The starting design is a nanobody (VHH) of 123 residues, modelled against a largely helical face of a DnaD domain protein from Halalkalibacter. Every structure here comes from a model, and every effect on binding is a prediction from those structures, with nothing measured.

The target: MDLQQNQRKDSVTGLSEEEKVINYYETITLEKLLKERYEGSKLVKEDLEMIQELQSNFKLPDPVIKVLIDFVFITQDFQLPKFRIDQIASDWSRKKVSTVKQAMEFAKSELDYSRR

The starting nanobody: QVQLQESGGGLVQAGGSLRVSCAASGRTFRVLSSAWFRQAPGKEREFLAAMLRDGEIEYGDSVRGRFTISRDYAKNSVDLQLDGLRPEDTAVYYCAADIFNVDLRGGEFADYWGQGTQVTVSS

Computed backbone of the complex, before any changes:
């Protein structure tokens, strides 16, 4: 398939799929992200409050927080339990996760391990 | 945990149509981008179509104009409508999903895969 598409992750032809995802997280607001994830369901007030605490209690850039939220969603049956949020936020803060790309790499590594 | 299950495969005559469906748990397709692939015996896996979570759609060149991807949030499914089927379209059709849709066209790094559904096109 790569022959028909030139390169699998062709960094020469412009924005790669990775760059598009990074730009998505850099530019979407947290409110819009949550609205999109909860469409068809109602946002729970407790989830909003917990996310606000996450933003104030950990030194993670907002785009990294957005990746963290999606990662917790898919690993926690589309819920945002505070215990798990705090655990991952503390871990990523200690590891100085500061970019969307780093957050994506940590999330992918964890998903690869858990799918054994 | 995310689980993907394909359905809708079967035997169809050349020129016919089928609709294959990928059902998923929860809000899978609100968080993950999705794609369809196929693999015929002795061939490498082939990218067919992708549905990104923002609604952007991509098609593989060999199926452009004949296959249509769609997403149904109410059913938690991503479907592929297969029209103008040819014997060369005979394959196992796979659903895939990825949290970051990195390498969806390549397929090697998709986070989740279904078990596949067989489509057989007779002449």
């Amino acid at each position: 398939m790569d022959l028909q598409q030139n390169q699998r992750k062709d960094s020469v032809t412009g924005l790669s799929e990775e760059e598009k995802v990074i730009n998505y997280y850099e530019t979407i607001t947290l409110e819009k992200l949550l609205k999109e994830r909860y469409e068809g369901s109602k946002l729970v007030k407790e989830d909003l409050e917990m996310i606000q605490e996450l933003q104030s209690n950990f030194k993670l850039p907002d785009p990294v927080i957005k990746v963290l939220i999606d990662f917790v969603f898919i690993t926690q049956d589309f819920q945002l339990p505070k215990f798990r949020i705090d655990q991952i936020a503390s871990d990523w803060s200690r590891k100085k996760v500061s970019t969307v790309k780093q957050a994506m790499e940590f999330a992918k590594s964890e998903l690869d391990y858990s799918r054994r | 945990q995310v689980q993907l299950q394909e359905s809708g495969g079967g035997l169809v005559q050349a020129g016919g149509s089928l609709r294959v469906s990928c059902a998923a748990s929860g809000r899978t397709f609100r968080v993950l981008s999705s794609a369809w692939f196929r693999q015929a015996p002795g061939k490498e896996r082939e990218f067919l179509a992708a549905m990104l979570r923002d609604g952007e759609i991509e098609y593989g060149d060999s199926v452009r104009g004949r296959f249509t991807i769609s997403r149904d949030y109410a059913k938690n499914s991503v479907d592929l409508q297969l029209d103008g089927l040819r014997p060369e379209d005979t394959a196992v059709y796979y659903c895939a999903a990825d949290i970051f849709n990195v390498d969806l066209r390549g397929g090697e790094f998709a986070d989740y895969w279904g078990q596949g559904t067989q489509v057989t096109v007779s002449s």

Residues are numbered sequentially along each chain, without an antibody scheme. The nanobody's CDR1 lies over the target's I74 and F78, CDR2 reaches Y25 and D70, and CDR3 runs along the helix carrying K108. Each step makes replacements in the template, the best nanobody so far. Replaced residues are always the binder's, and the residues they touch are the target's.

What do R27W, E58K and F100E do together? In CDR1, R27 lies against F78 and hydrogen-bonds to its backbone. E58 in CDR2 is near the like-charged E17, and F100 in CDR3 sits in a pocket of V21, Y25, V67, M104, A107 and K108. Predicted affinity falls steeply, and no reliable pose emerges. A carboxylate in that mostly nonpolar pocket is a likely cause, though it is not tested alone.

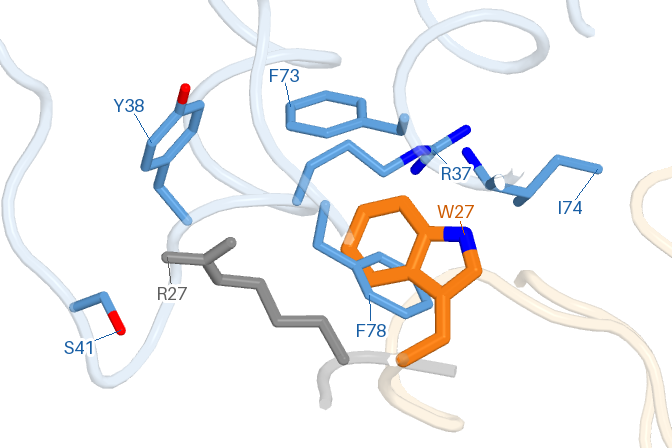
R27W near target R37, F73, I74 and F78, with the variant laid onto the earlier pose (old side chain gray, new one orange, target residues blue). Each close-up shows one of several predicted models, with close polar atoms joined by dashes; the text counts only contacts that most of the models share.

How about I99F, A110S and Y112N, all in CDR3? I99 rests on D70, F71 and I74, while Y112 leans on R115 and A110 grazes it. The variant is predicted to bind far more weakly, with no dependable placement. A rigid ring may fit poorly at 99, and asparagine offers less surface than tyrosine.

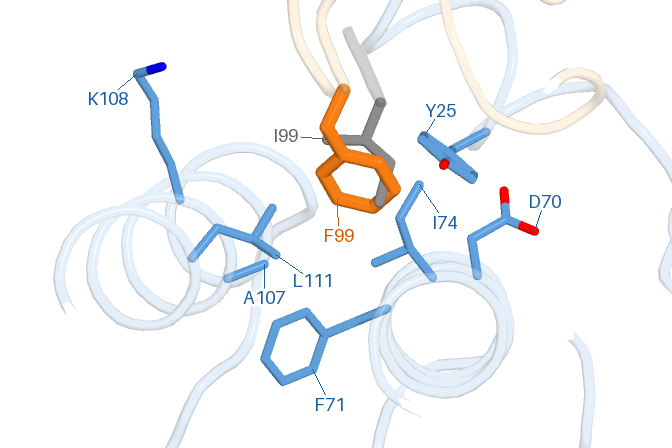
I99F among target D70, F71, I74 and K108.

What follows from T28M, D111Q and Y112Q? T28 brushes F78. D111 forms a salt bridge with K108 and a backbone hydrogen bond to R115, which Y112 also touches. The set is predicted to impair binding severely, leaving the pose uncertain. Neutral glutamine cannot make a salt bridge, which may be part of the cost.

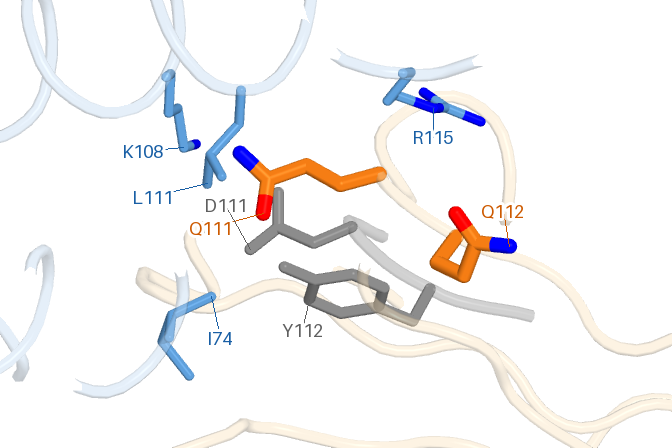
D111Q and Y112Q beside target K108, L111 and R115.

How do R30K, F100V and F109S fare? R30 pairs with E39 and hydrogen-bonds to E36 and R37, F100 occupies its pocket, and F109's backbone bonds to K108. Predicted affinity drops sharply, and the model cannot settle on a pose. Lysine keeps the charge at 30, but valine is probably too short to fill the pocket.

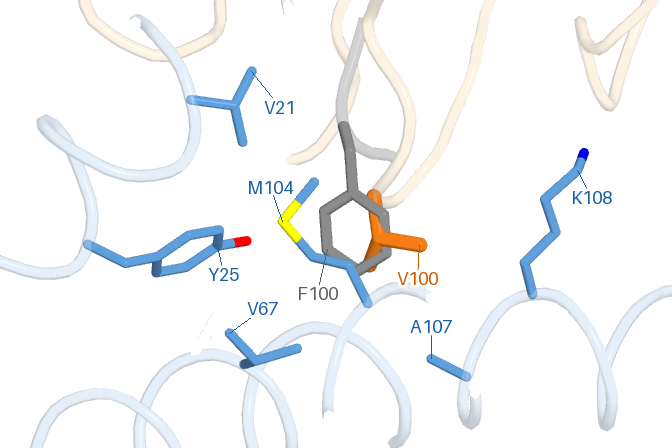
F100V among target V21, Y25, V67 and M104.

What happens with R30G, D98A and G106S? R30 and D98 form salt bridges with E39 and K108, respectively, and G106 just reaches R8. This design is predicted to bind more weakly. None of the new residues holds a steady contact, and binder F100 loses touch with V21. Removing both charge pairs plausibly loosens the loops.

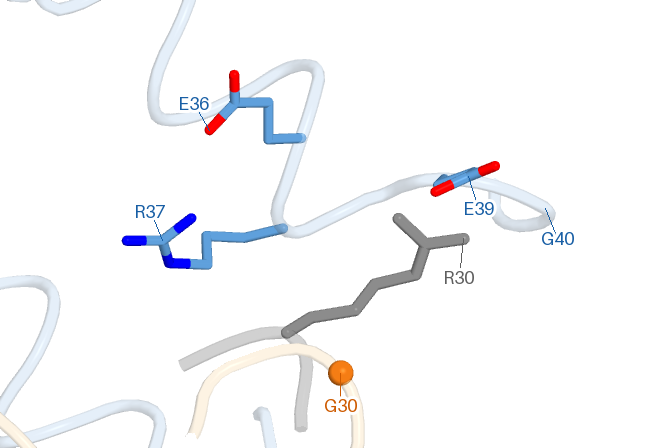
R30G beside target E36, R37 and E39.

And R27Y, L32F and R105H? R27 holds F78, L32 rests on I74, and R105 has no lasting partner. Predicted affinity falls. Y27 meets I74, F32 spreads over R37, D70 and I74, and H105 hydrogen-bonds to R8. However, the pose shifts and binder V31 leaves D70 and I74, so the new rings may displace existing packing.

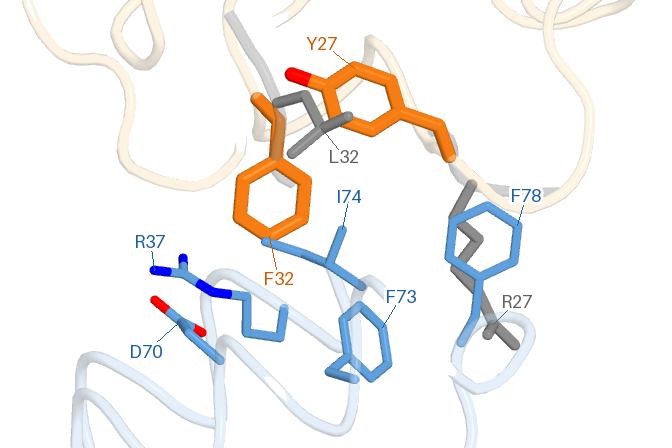
R27Y and L32F near target R37, D70, I74 and F78, with the old binder laid onto the new pose.

What comes of T28K, L104I and G106R? The old residues only skim F78, E17 and R8, respectively. Their replacement is predicted to impair binding. K28 reaches E39 and F78, I104 has no steady partner, and R106 brushes L3 and N6. The nanobody shifts, perhaps to accommodate the long side chains, and binder V31 and R53 lose contact with D70 and Y24, respectively.

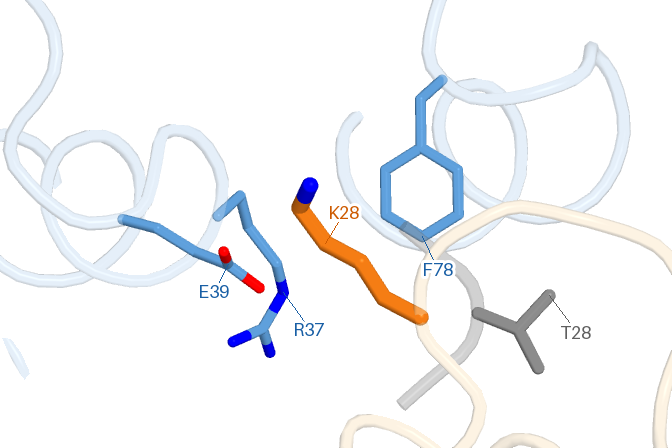
T28K beside target R37, E39 and F78.

What is the effect of R27G, L32T and I99V? R27 lies on F78, while L32 and I99 both cover I74. Weaker binding is predicted. G27 and T32 barely reach the target, V99 keeps only I74, and in the shifted pose binder R30 loses its bridge to E39. The smaller residues probably leave this hydrophobic patch poorly covered.

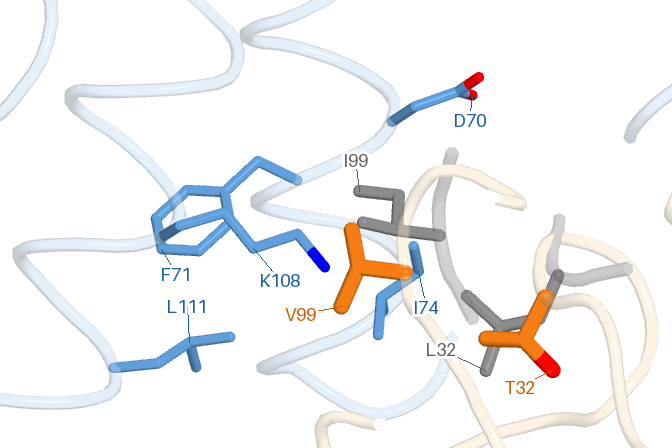
I99V and L32T near target D70, F71 and I74.

Where do L32V, F100Y and D111N lead? L32 touches I74, F100 fills the pocket, and D111 pairs with K108. Predicted affinity goes down. V32 keeps I74, and Y100 stays in the pocket, losing V21 but hydrogen-bonding to the V67 backbone. N111 rests on L111 with no salt bridge. That lost charge pair, or the cost of burying a hydroxyl, could be responsible.

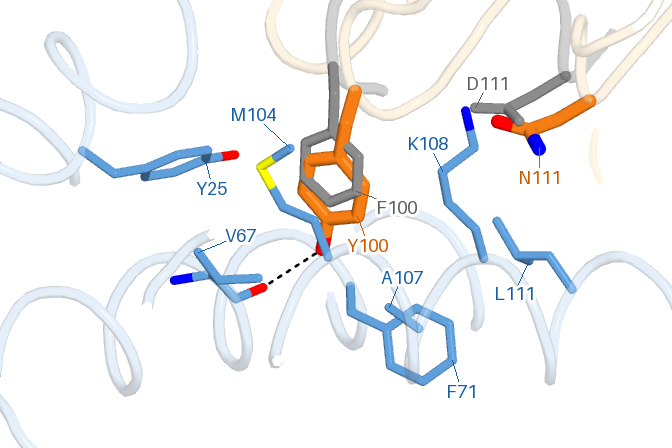
F100Y and D111N among target Y25, V67, K108 and L111.

What about R27P, I99L and N101S? R27 contacts F78, I99 sits on D70, F71 and I74, and N101 grazes E17 and V21. The variant is predicted to bind more tightly and becomes the template. P27 settles against F73 and F78, L99 lightly touches F71, I74, A107 and K108, and S101 skims E17. Proline may stiffen CDR1 while offering a nonpolar face to the target's rings, but the contacts do not single out a cause.

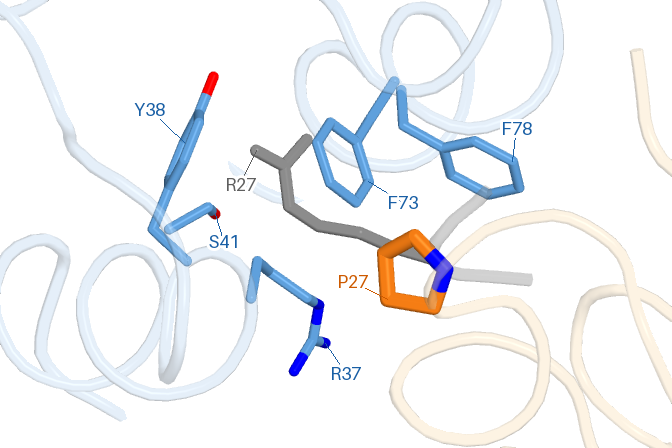
R27P beside target R37, F73 and F78.

How does this template respond to G26M, V31Y and F100D? G26 brushes F78, V31 lies on D70, F73 and I74, and F100 remains in its pocket. Predicted affinity plunges, and no trustworthy pose is found. As with glutamate, an acid at 100 would be costly to bury, and tyrosine may also crowd position 31.

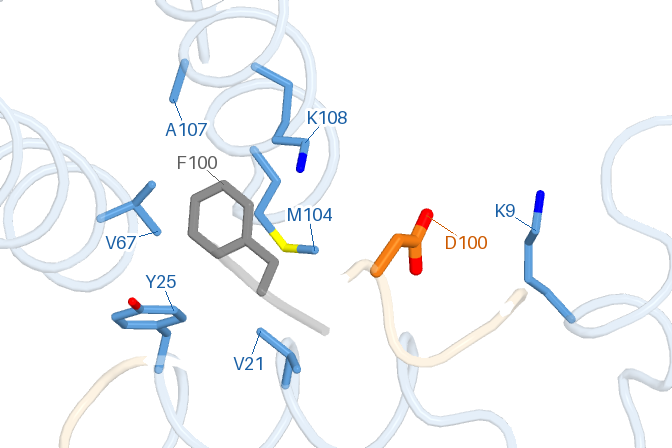
F100D among target V21, Y25, V67 and M104, with the variant laid onto the earlier pose.

What do V31L, R53W and V102G bring? V31 covers D70, F73 and I74. R53 lies against Y24, hydrogen-bonds to Y25 and pairs with D70, while V102 skims E17, E18 and M104. The combination is predicted to impair binding, and the nanobody adopts a different pose. L31 keeps D70 and I74, W53 only grazes M104, and G102 has no steady contact. Tryptophan may be too bulky for the space arginine occupied.

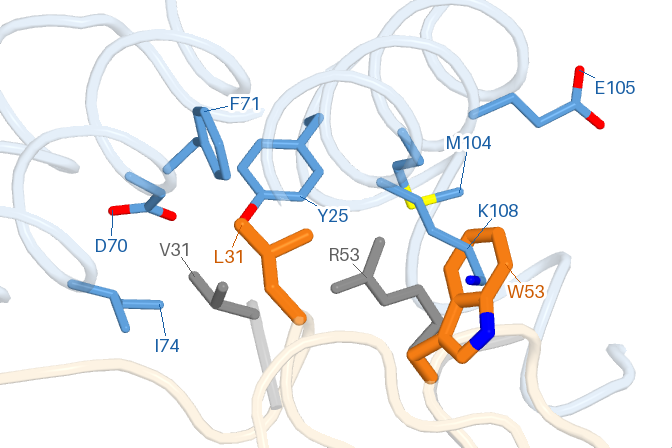
R53W and V31L near target Y25, D70, I74 and M104, with the old binder laid onto the new pose.

How do R30Y, V31H and Y112H turn out? R30 pairs with E39, V31 sits on the patch around I74, and Y112 now just brushes L111. Much weaker binding is predicted, without a credible pose. Tyrosine cannot replace the charge at 30, and a polar ring may suit position 31 poorly.

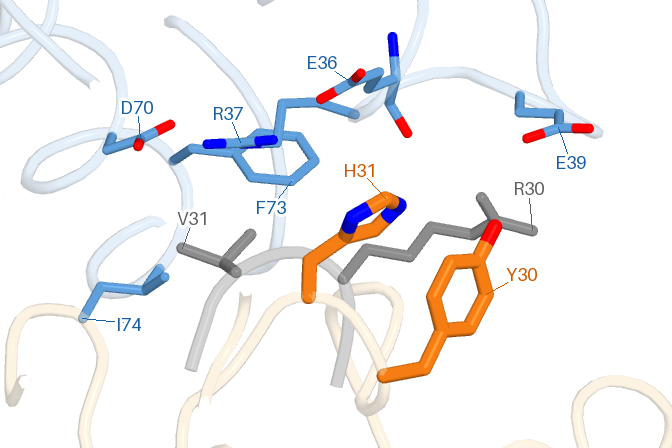
V31H and R30Y near target E36, E39, D70 and I74, with the variant laid onto the earlier pose.

What of E56D, S101E and D103E? E56 in CDR2 forms a salt bridge with K20, while S101 and D103 lightly touch E17, the latter also R8. Predicted affinity is about unchanged, so the template stays. D56 keeps the bridge, E101 meets V21, and E103 skims E17. Either acid appears able to serve K20.

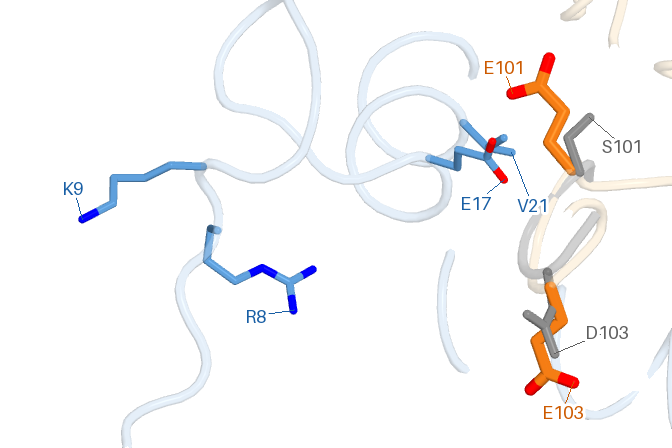
D103E and S101E near target R8, E17 and V21.

What happens with V31I, L52K and V102G? V31 rests on D70, F73 and I74, L52 in CDR2 lies against E17, and V102 has only glancing contacts. Predicted affinity rises, and all three replacements enter the template. I31 spans R37, D70, I74 and F78, K52 stays against E17, and binder L99 now presses on F71. G102 again has no steady partner. Isoleucine probably extends valine's coverage while keeping its branched shape, and lysine complements the acidic E17.

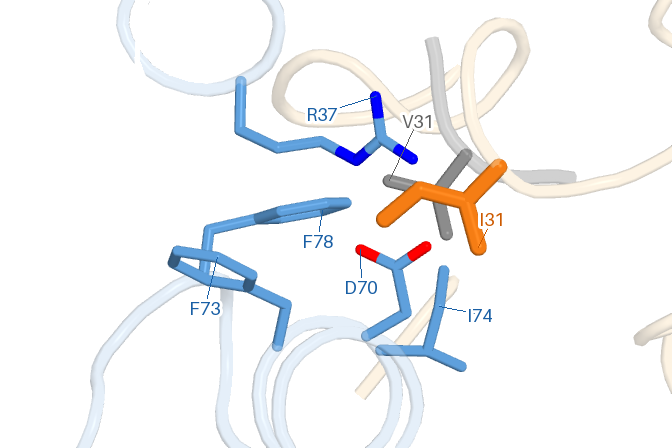
V31I among target R37, D70, I74 and F78.

What is the result of L32R, D98L and R105K? L32 covers I74, D98 pairs with K108, and R105 lies against the like-charged R8. These are predicted to impair binding greatly, and the placement becomes unreliable. Putting a charge against I74 while removing one from beside K108 likely mismatches both sites.

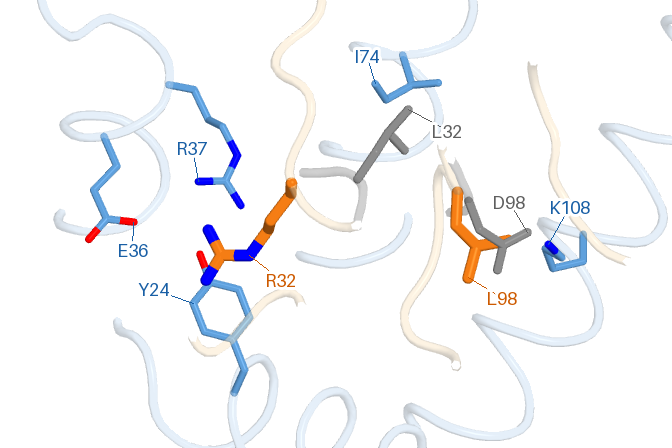
L32R and D98L near target R37, I74 and K108, with the variant laid onto the earlier pose.

How do T28F, R53I and F100W play out? T28 now rests on F78. R53 bonds to Y25 and D70 but sits near the positive R37, and F100 fills the pocket. This variant is predicted to bind more tightly and takes over as the template. F28 lies against F78, and W100 keeps the pocket contacts while adding a hydrogen bond to Y25. I53 merely brushes V21. In the binder's framework, V2 and S25 gain hydrogen bonds to I74 and D77, respectively. The larger rings may outweigh the lost salt bridge, though no replacement can be credited alone.

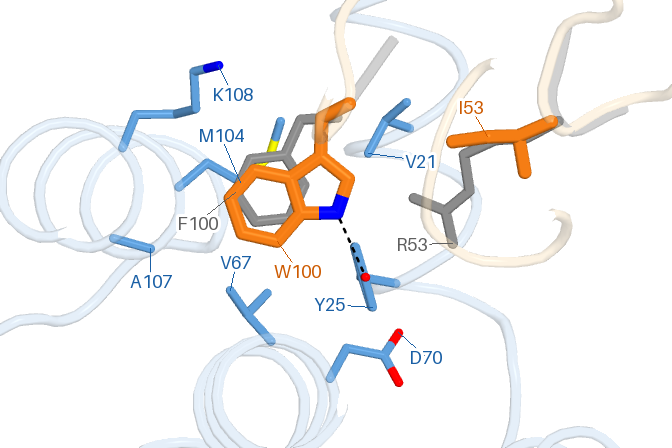
F100W and R53I among target V21, Y25, V67, D70 and M104.

And L99M, G102E and D111Y? L99 lies on F71, K108 and L111, G102's backbone now bonds to E17, and D111 pairs with K108. Predicted affinity falls a long way, and the pose changes. M99 ends up at F78, E102 grazes L111 and D112, and Y111 has no steady contact. Losing the bridge to K108 and placing an acid near E17 may together dislodge CDR3.

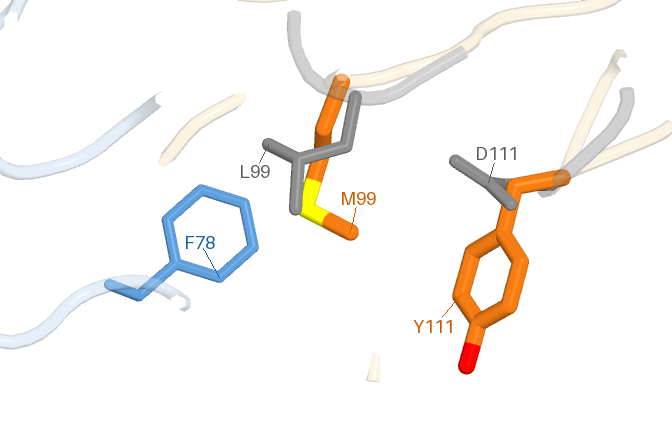
L99M and G102E's companion replacement D111Y, shown with target F78 and the old binder laid onto the new pose.

The best design overall is the template from the T28F step. It carries R27P, T28F, V31I, L52K, R53I, I99L, F100W, N101S and V102G, and is predicted to bind far more tightly than the start, with a confidently modelled interface.

Its sequence: QVQLQESGGGLVQAGGSLRVSCAASGPFFRILSSAWFRQAPGKEREFLAAMKIDGEIEYGDSVRGRFTISRDYAKNSVDLQLDGLRPEDTAVYYCAADLWSGDLRGGEFADYWGQGTQVTVSS

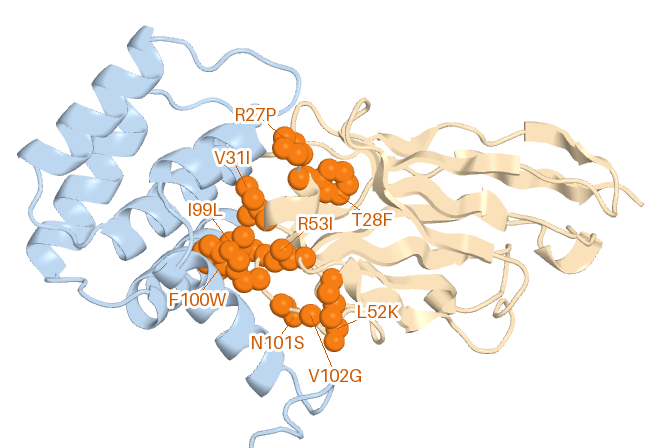
The whole final complex, with the target pale blue, the binder pale orange and the side chains that differ from the start as orange spheres.

For this target, the predictions favor a large aromatic residue at binder position 100, filling the pocket of V21, Y25, V67, M104, A107 and K108. Tryptophan can also hydrogen-bond to Y25 there. They favor nonpolar cover for the target's F71, I74 and F78, supplied by binder P27, F28, I31, L32 and L99. Around these, the modelled charges are complementary: binder R30 pairs with E36 and E39, K52 with E17, D54 and E56 with K20, and D98 and D111 with K108.

The predictions disfavor designs with an acid or valine at 100, a ring at 31, a polar or charged residue at 32, or no acid at 98 or 111. Since replacements always came in groups, these are patterns across designs, and no single replacement's effect is established.